# Mutational analysis of an antibody Fv designed against an S4 domain-containing protein

The target is an RNA-binding S4 domain-containing protein from Rhodospirillales.

Target sequence: MEALRIDKWLWFARFCKSRSLAQHLLAEGGVILNERPVVKASATVRSGDELIFRQGRAWRRVLVLDLGHRRGPAPEAQGLYRELAAPEAATDPWEWPPALPFPTSDSPPGGTRRKP

Starting Fv, with heavy (HC) and light (LC) chains each numbered sequentially: VH: DVQLQESGPSLVKPSQTLSLTCSVTGDSISSGYWSWIRKFPGNRLEYMGYVDEDGDTGYNPSLKSRISITRDTSKNQYYLDLNSVTTEDTATYYCANNSKDYWGQGTLVTVSA VL: DIVLTQSPATLSVTPGNSVSLSCRASQSIRYALHWYQQKSHESPRLLIKFVNTLESGIPSRFSGSGSGTDFTLSINSVETEDFGMYFCQQDQDDIATFGGGTKLEIK

Co-folded model of the target and the binder:
């Protein structure tokens, strides 16, 4: 089955403005693949996988429908995934949504970090 | 333990193509993305573009269709071609890895008749 | 496109004193801001990534702060090996851009 790096997929799907930001999100523990935290920049995703990740002040849970082949316009990018739940706002930048593993990263991007 | 080394001509005539090679050791060029950056006289840095682990590229719009970045994974090398150079392309050219914590030593390329 | 403006262009300092270098972005880049040092005849050296994370091997006298559009590199008790050029760089968008640089020189 075809696989694509998660950082590249997040960039294709327009969840991250650059691959550098996507790699940073991974490193700080902001991505959960199929109920497991992932932190390696080389981590990959396949169609049918589920991703949970932070985007700005919201948590997203999506089903990967397609890996894509480029960072295209927003309608094309929206076709790469299906929202599995409405985005959940994070009221505290240090708080993880309920029922998710907490992140492993200690990096403080703009003061954001996980709190118990 | 990652090392990058630029090689190519130090003198290029106007209207010609500037061609440089970056040789990488200590990491595979298939593991991330790799960049070209140049420094003009007067210490201005310009990001030129990248080639990624799948061979896809991204280029600085200021260089438009003059730039091409390619790679040869069997040699663990990636390349810069800059077409139709002018004296304004005189610069020190660097290759660097994705996170830019490893840079080559730089190679001065002078464009002169 | 995102323009980074560094100030001052030149900063003269006596070793042992502390300095702050400014980088301002033309639009918010949140935390996608990195700092480089370049000494004469050397390649650029990454000092700080993502505003305030010191790269391995960088002395603790270097620190970074800021967010959004305004960023600062601070050097506490400048040493003679610190003189040279300092650049900020953003990579929030696909193609990175650099600031114009600040030259740190001995007073």
């Amino acid at each position: 089955m075809e696989a694509l790096r998660i950082d590249k997929w997040l960039w294709f799907a327009r969840f991250c403005k650059s691959r550098s930001l996507a790699q940073h999100l991974l490193a700080e523990g902001g991505v959960i693949l199929n109920e497991r935290p992932v932190v390696k920049a080389s981590a990959t995703v396949r169609s049918g996988d589920e991703l949970i990740f932070r985007q700005g002040r919201a948590w997203r849970r999506v089903l990967v429908l397609d890996l894509g082949h480029r960072r295209g316009p927003a309608p094309e990018a929206q076709g790469l995934y299906r929202e599995l739940a409405a985005p959940e706002a994070a009221t505290d930048p240090w708080e993880w949504p309920p029922a998710l593993p907490f992140p492993t990263s200690d990096s403080p991007p703009g003061g954001t970090r996980r709190k118990p | 333990d990652v090392q990058l080394q630029e090689s190519g001509p130090s003198l290029v005539k106007p209207s010609q193509t500037l061609s440089l090679t970056c040789s990488v050791t200590g990491d595979s060029i298939s593991s991330g993305y790799w960049s070209w950056i140049r420094k003009f006289p007067g210490n201005r840095l310009e990001y030129m573009g990248y080639v990624d682990e799948d061979g896809d590229t991204g280029y600085n719009p200021s260089l438009k269709s003059r730039i091409s970045i390619t790679r040869d994974t069997s040699k663990n090398q990636y390349y810069l071609d800059l077409n139709s150079v002018t004296t304004e392309d005189t610069a020190t050219y660097y290759c660097a890895n994705n996170s830019k914590d490893y840079w080559g030593q730089g190679t001065l390329v002078t464009v002169s008749a | 496109d995102i323009v980074l403006t560094q100030s001052p262009a030149t900063l003269s300092v006596t070793p042992g004193n502390s300095v702050s270098l400014s980088c301002r972005a033309s639009q918010s880049i949140r935390y996608a801001l990195h700092w480089y040092q370049q000494k004469s005849h050397e390649s650029p050296r990454l000092l700080i990534k993502f505003v305030n994370t010191l790269e391995s091997g960088i002395p603790s006298r270097f620190s970074g702060s800021g967010s959004g559009t305004d960023f600062t590199l601070s050097i506490n008790s400048v040493e003679t090996e610190d003189f040279g050029m300092y650049f900020c760089q953003q990579d929030q968008d696909d193609i990175a851009t650099f600031g114009g640089g600040t030259k740190l020189e001995i007073k």

Every structure and binding effect described here is computed, not measured.

Trial 1. HC p.Tyr50Phe removes the hydroxyl from a CDR-H2 tyrosine that grazes target Trp11. Predicted binding is greatly reduced relative to the starting design, which remains the baseline. The variant cannot be placed reliably on the target, and so faint a contact does not explain the loss.

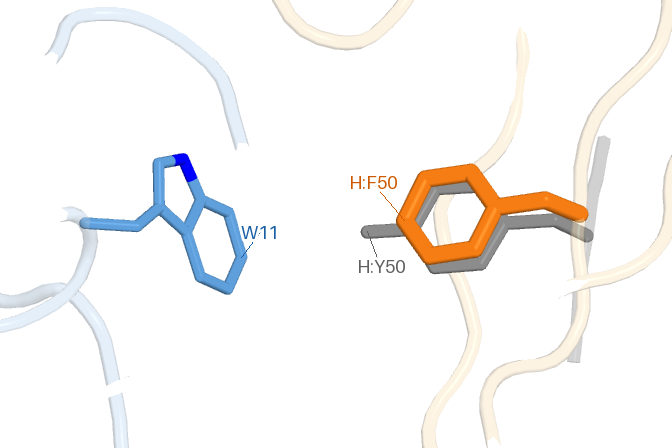
HC p.Tyr50Phe beside target Trp11, with the old side chain in gray, the new one in orange and the target in blue. Only one of the repeated predictions is pictured each time, with dashes for its possible hydrogen bonds; only those that persist from model to model count as bonds in the text.

Trial 2. HC p.Tyr50Glu, HC p.Glu53Asp and LC p.Asp91Phe are combined. HC Tyr50 grazes target Trp11, while HC Glu53 lies against target Arg5 and forms salt bridges with it and Arg19. LC Asp91 hydrogen-bonds to target Ser20 and, through the backbone, Ser18. The set is predicted to be very damaging. No dependable pose emerges, and the three effects cannot be separated here.

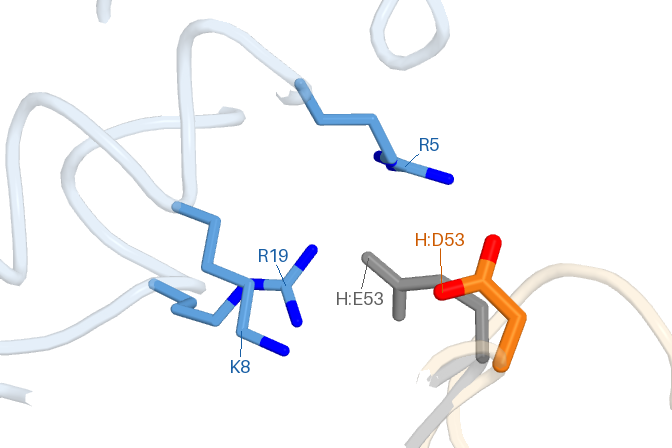
HC p.Glu53Asp overlaid on the baseline pose, with target Arg5, Lys8 and Arg19.

Trial 3. HC p.Asp56Glu lengthens a CDR-H2 acid that forms a salt bridge with target Lys8. The mutation is predicted to be harmful, and the binding geometry becomes uncertain. Because the charge is conserved, the shorter aspartate probably positions its carboxylate better for the lysine.

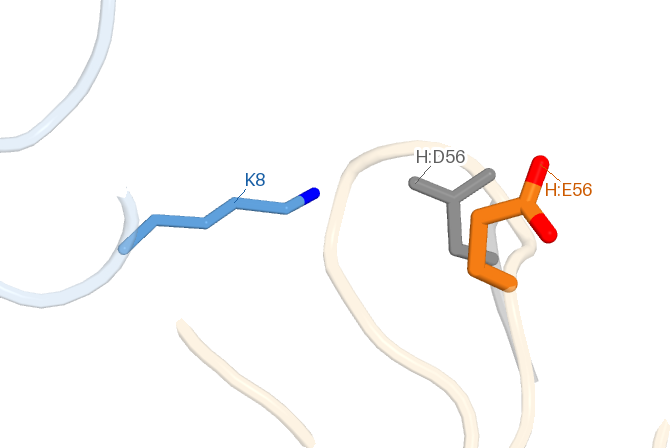
HC p.Asp56Glu beside target Lys8.

Trial 4. HC p.Glu53Asp alone shortens the glutamate that bridges target Arg5 and Arg19, near the like charge of target Asp7. Predicted binding is sharply reduced, with no reliable pose. Glutamate's extra methylene may be needed to reach both arginines, and this mutation could suffice to explain trial 2.

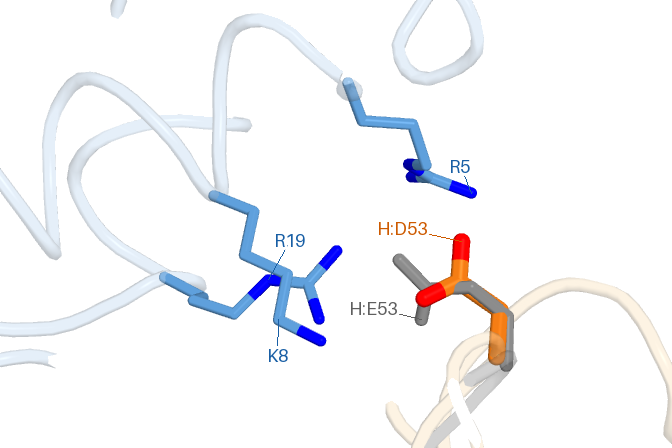
HC p.Glu53Asp superimposed on the baseline pose, near target Arg5, Lys8 and Arg19.

Trial 5. LC p.Asp93Leu replaces a CDR-L3 acid in light contact with target Lys17 and Ser18. It is predicted to be highly damaging, and the complex is poorly defined. A hydrophobic side chain plausibly forfeits attraction to the lysine, which can act even without close contact.

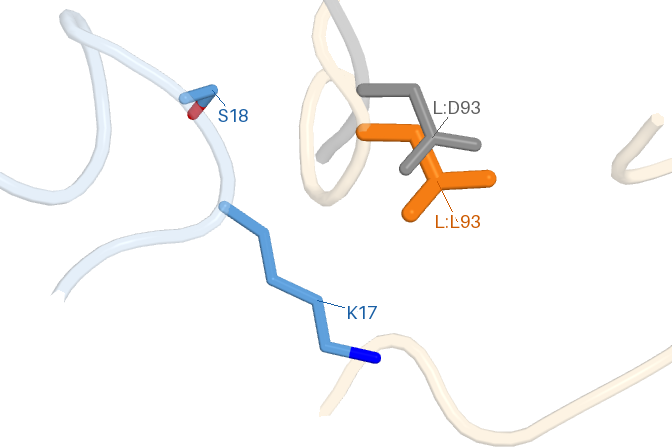
LC p.Asp93Leu with target Lys17 and Ser18.

Trial 6. LC p.Asp91Ser alters the CDR-L3 residue that hydrogen-bonds to target Ser18 and Ser20. Predicted binding is reduced. Serine may be too short to preserve the Ser20 contact, although no trustworthy pose is available to confirm this.

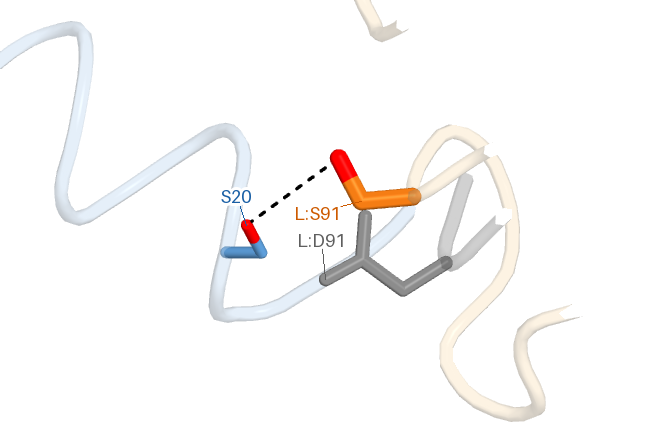
LC p.Asp91Ser beside target Ser20.

Trial 7. HC p.Ser99Asp places an acid at a CDR-H3 position with no persistent target contact. The mutation is predicted to be helpful and enters the baseline. HC Asp99 only brushes target Gln23, but HC Tyr33 gains a hydrogen bond to target Arg19. The benefit may be indirect, arising from a small loop adjustment or general attraction to this basic surface.

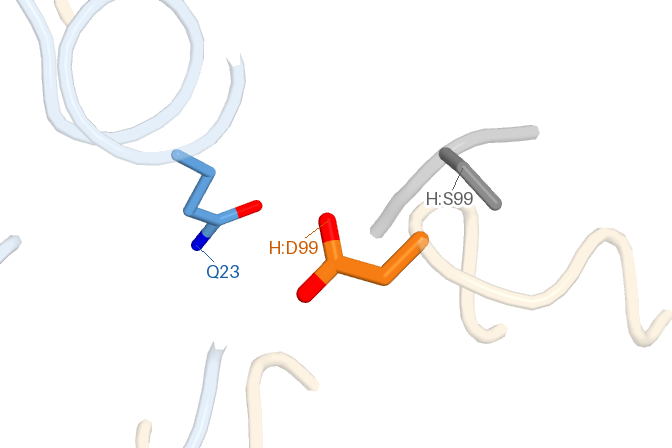
HC p.Ser99Asp beside target Gln23.

Trial 8. LC p.Asp91Arg lengthens the residue bonded to target Ser18 and Ser20 and reverses its charge. On this baseline, it is predicted to be very harmful. No convincing pose is obtained, so the contacts offer no explanation.

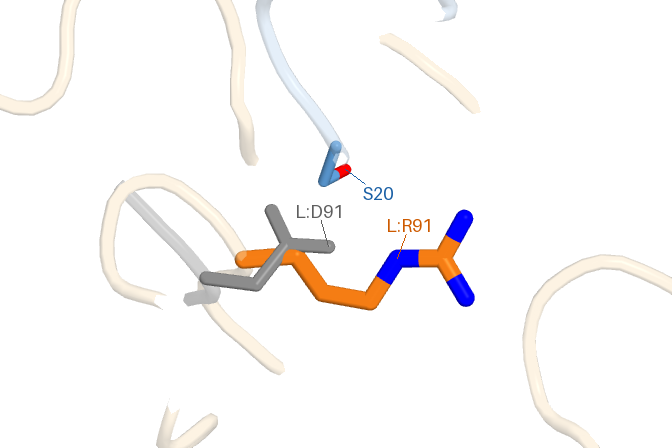
LC p.Asp91Arg overlaid on the baseline pose, with target Ser20.

Trial 9. HC p.Gly32Asn, HC p.Asp52Phe and LC p.Ala32Gln are introduced together. HC Gly32 and LC Ala32 lightly touch target Arg5 and Leu21, respectively, while HC Asp52 forms salt bridges with target Lys8 and Arg19. Predicted binding is greatly reduced, and placement of the Fv is uncertain. Phenylalanine cannot replace those salt bridges, which is a plausible cause, but the other two enlargements may contribute.

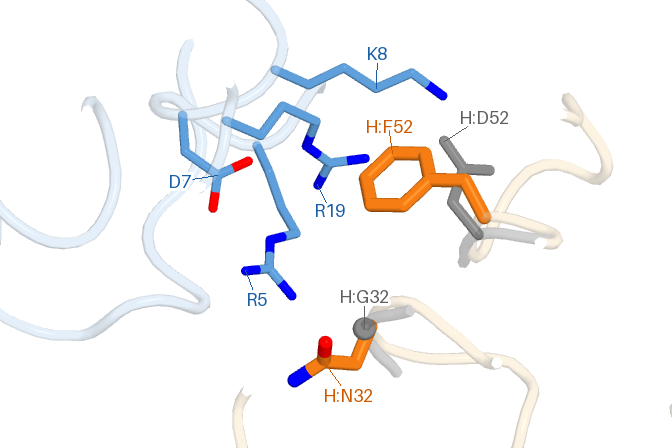
HC p.Asp52Phe and HC p.Gly32Asn overlaid on the baseline pose, with target Arg5, Asp7, Lys8 and Arg19.

Trial 10. HC p.Tyr33Ile, LC p.Gln92Asp and LC p.Ala96Pro are combined. HC Tyr33 rests against target Arg19 and hydrogen-bonds to it. LC Gln92 lies against target Lys17 and makes a backbone hydrogen bond to Ser18, whereas LC Ala96 has no lasting contact. The combination is predicted to be highly advantageous and becomes the baseline. HC Ile33 retains the packing, LC Asp92 forms a salt bridge with target Lys17, and HC Asn98 gains a hydrogen bond to target Gln23. LC Pro96 makes no stable contact but may stiffen its loop. The new charge pair is an attractive explanation, although no mutation is tested alone.

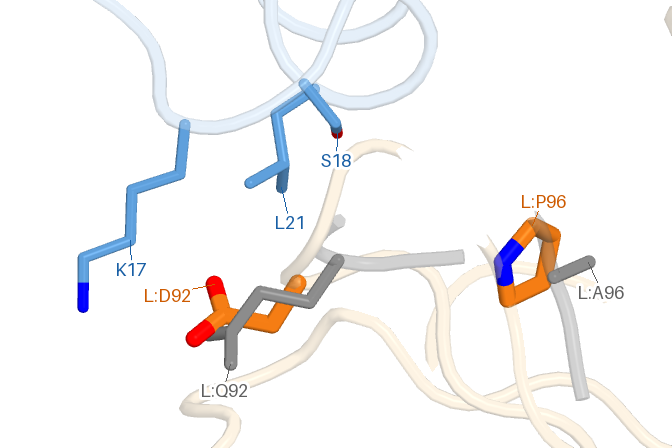
LC p.Gln92Asp and LC p.Ala96Pro with target Lys17, Ser18 and Leu21.

Trial 11. The mutations are HC p.Ser31Pro, HC p.Tyr50Ile and LC p.Tyr31Gly. HC Ser31 makes a backbone hydrogen bond to target Arg5, HC Tyr50 grazes target Trp11, and LC Tyr31 covers target Leu21 and His24. Together they are predicted to be severely damaging. HC Pro31 merely brushes target Arg5, and the other two positions lose contact. The salt bridge from LC Asp92 to target Lys17 and the packing of LC Asp94 against target Trp11 also disappear, suggesting that the disturbance spreads beyond the mutated sites.

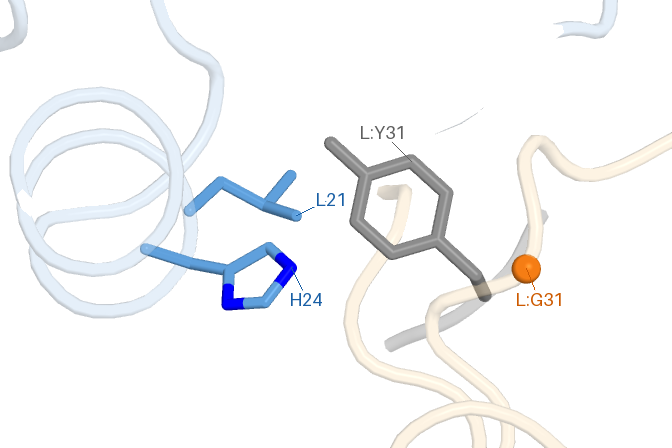
LC p.Tyr31Gly with target Leu21 and His24.

Trial 12. HC p.Asp52Pro replaces the acid paired with target Lys8 and Arg19. Predicted binding is strongly reduced, without a well-defined complex. Loss of both salt bridges is the likely reason, consistent with trial 9, though proline may also distort CDR-H2.

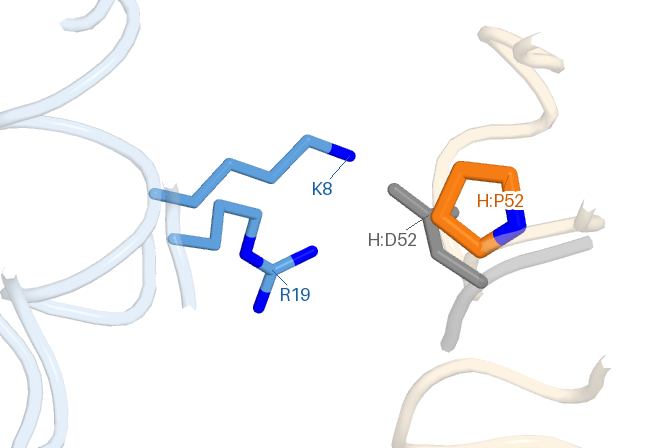
HC p.Asp52Pro superimposed on the baseline pose, with target Lys8 and Arg19.

Trial 13. LC p.Phe50Ser exchanges a CDR-L2 ring resting against target His24 for a small polar group. The exchange is predicted to be very harmful. LC Ser50 hydrogen-bonds to the histidine, but this apparently cannot compensate for the broad packing surface of an aromatic ring.

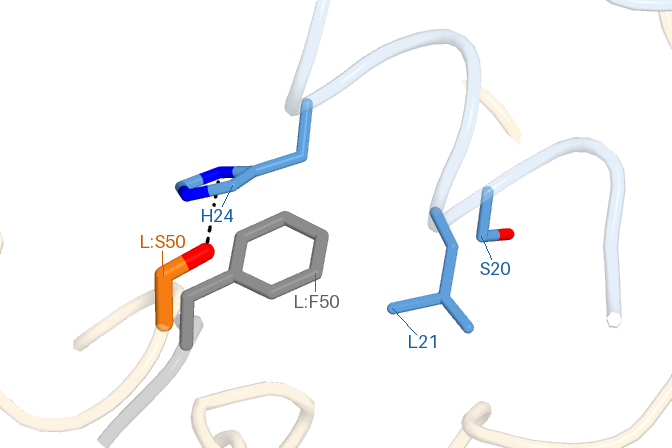
LC p.Phe50Ser with target Ser20, Leu21 and His24.

Trial 14. LC p.Asp91Arg recurs, replacing an aspartate that hydrogen-bonds to target Ser18 and Ser20 and lies against the latter. Predicted binding is improved, and the mutation joins the baseline. Arginine keeps all these contacts, while LC Phe50 gains packing against target Ser20 and LC Asp92 against target Lys17. The hydrogen bond to target Gln23 passes from HC Asn98 to HC Asp99. Only the trial 10 mutations distinguish this variant from that of trial 8, so the effect depends on context. Possibly the adjacent LC Asp92 offsets the positive charge, or LC Pro96 shapes the loop to accommodate arginine.

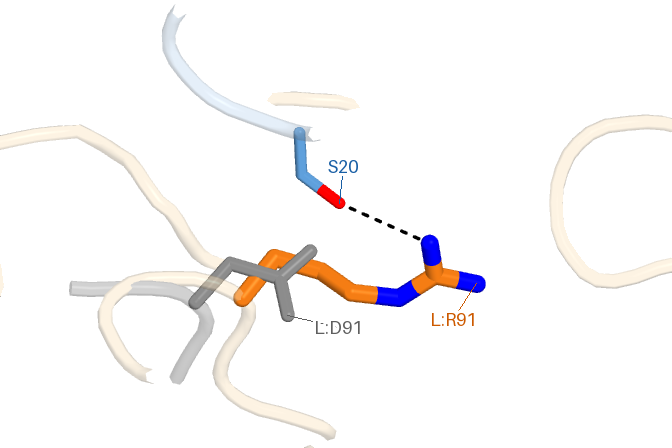
LC p.Asp91Arg beside target Ser20.

Trial 15. HC p.Ile33Val trims one carbon from the CDR-H1 residue lying against target Arg19. It is predicted to be harmful. Valine only skims the arginine, and HC Asp99 loses its hydrogen bond to target Gln23. Isoleucine's additional reach probably allows closer packing along the arginine side chain.

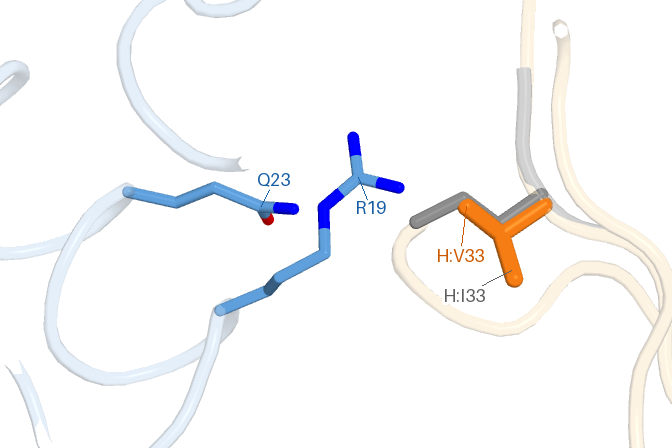
HC p.Ile33Val with target Arg19 and Gln23.

Trial 16. HC p.Glu53Lys, LC p.Arg91Leu and LC p.Asp94Ser are made together. HC Glu53 bridges target Arg5 and Arg19, LC Arg91 bonds to target Ser18 and Ser20, and LC Asp94 rests against target Trp11. Predicted binding is greatly reduced, and no reliable arrangement emerges. A lysine facing two arginines is likely to be repelled, but its effect is not separated from those of the LC mutations.

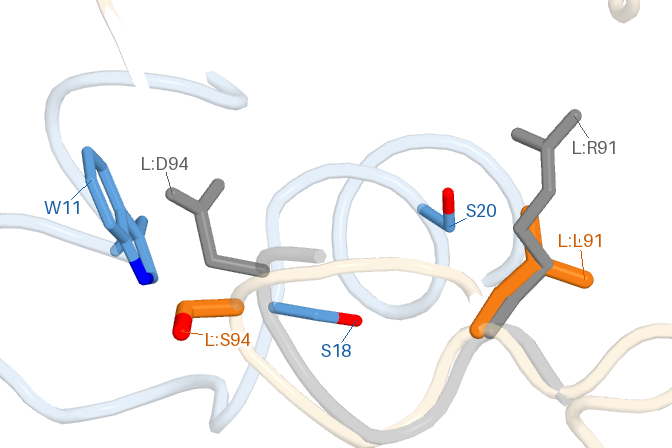
LC p.Arg91Leu and LC p.Asp94Ser overlaid on the baseline pose, with target Trp11, Ser18 and Ser20.

Trial 17. LC p.Phe50Thr replaces the ring that now contacts both target Ser20 and His24. This mutation is predicted to be highly damaging. Threonine keeps only the histidine contact, and the Fv shifts on the target. As in trial 13, a small polar residue seems unable to fill the space the ring occupies.

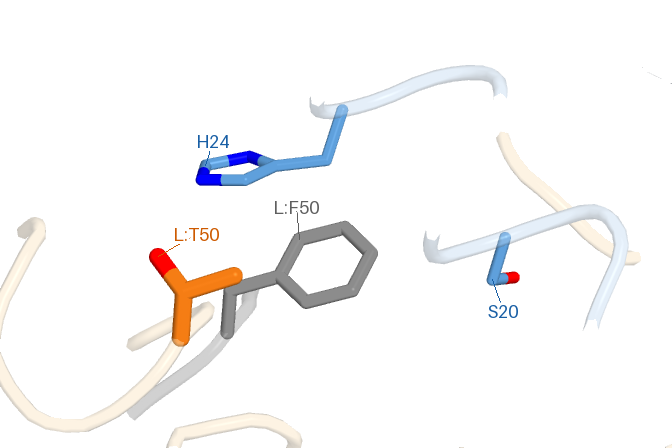
LC p.Phe50Thr with target Ser20 and His24.

Trial 18. HC p.Asp52Val, LC p.Arg91Thr and LC p.Asp93Tyr are combined. HC Asp52 pairs with target Lys8 and Arg19, LC Arg91 bonds to target Ser18 and Ser20, and LC Asp93 now forms a salt bridge with target Lys17. The set is predicted to be very harmful and leaves the pose unresolved. Removing two paired acids is a likely cause, in line with trials 5 and 12, although individual contributions are unknown.

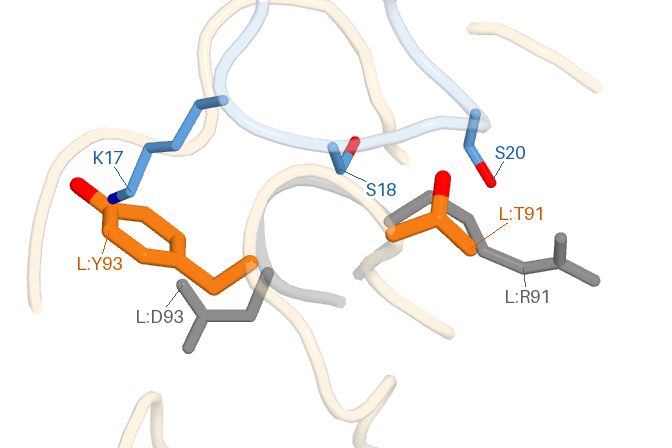
LC p.Arg91Thr and LC p.Asp93Tyr overlaid on the baseline pose, with target Lys17, Ser18 and Ser20.

The best design overall is the baseline established in trial 14: VH: DVQLQESGPSLVKPSQTLSLTCSVTGDSISSGIWSWIRKFPGNRLEYMGYVDEDGDTGYNPSLKSRISITRDTSKNQYYLDLNSVTTEDTATYYCANNDKDYWGQGTLVTVSA VL: DIVLTQSPATLSVTPGNSVSLSCRASQSIRYALHWYQQKSHESPRLLIKFVNTLESGIPSRFSGSGSGTDFTLSINSVETEDFGMYFCQQRDDDIPTFGGGTKLEIK

It carries HC p.Tyr33Ile and p.Ser99Asp, with LC p.Asp91Arg, p.Gln92Asp and p.Ala96Pro. Predicted binding is greatly improved over the starting design, and the interface is modelled with confidence.

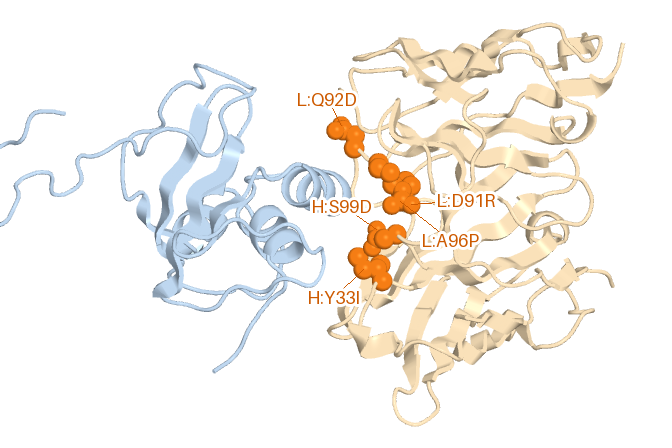
The final complex, with the target in pale blue, the binder in pale orange and side chains that differ from the start as orange spheres.

The predictions favor a binder that meets this target's basic residues with precisely placed acids. In CDR-H2, HC Asp52, Asp54 and Asp56 pair with target Lys8, HC Asp52 also engages target Arg19, and HC Glu53 spans target Arg5 and Arg19. Length matters alongside charge, with glutamate preferred at HC 53 and aspartate at HC 56. In CDR-L3, LC Asp92 and Asp93 pair with target Lys17, while LC Asp94 lies against target Trp11. Aspartate is also favored at HC 99, facing target Gln23.

Around these charges, the predictions favor side chains large enough to pack closely: isoleucine over valine at HC 33, against target Arg19, and phenylalanine at LC 50, against target Ser20 and His24. Tyrosine is preferred at HC 50 for reasons the contacts do not reveal. At LC 91, arginine is favored opposite target Ser18 and Ser20, but only with the trial 10 mutations in place. The changes to avoid, by these predictions, are removing or resizing the salt-bridging acids, shrinking the packing residues, and transferring a mutation to another background without reassessing it.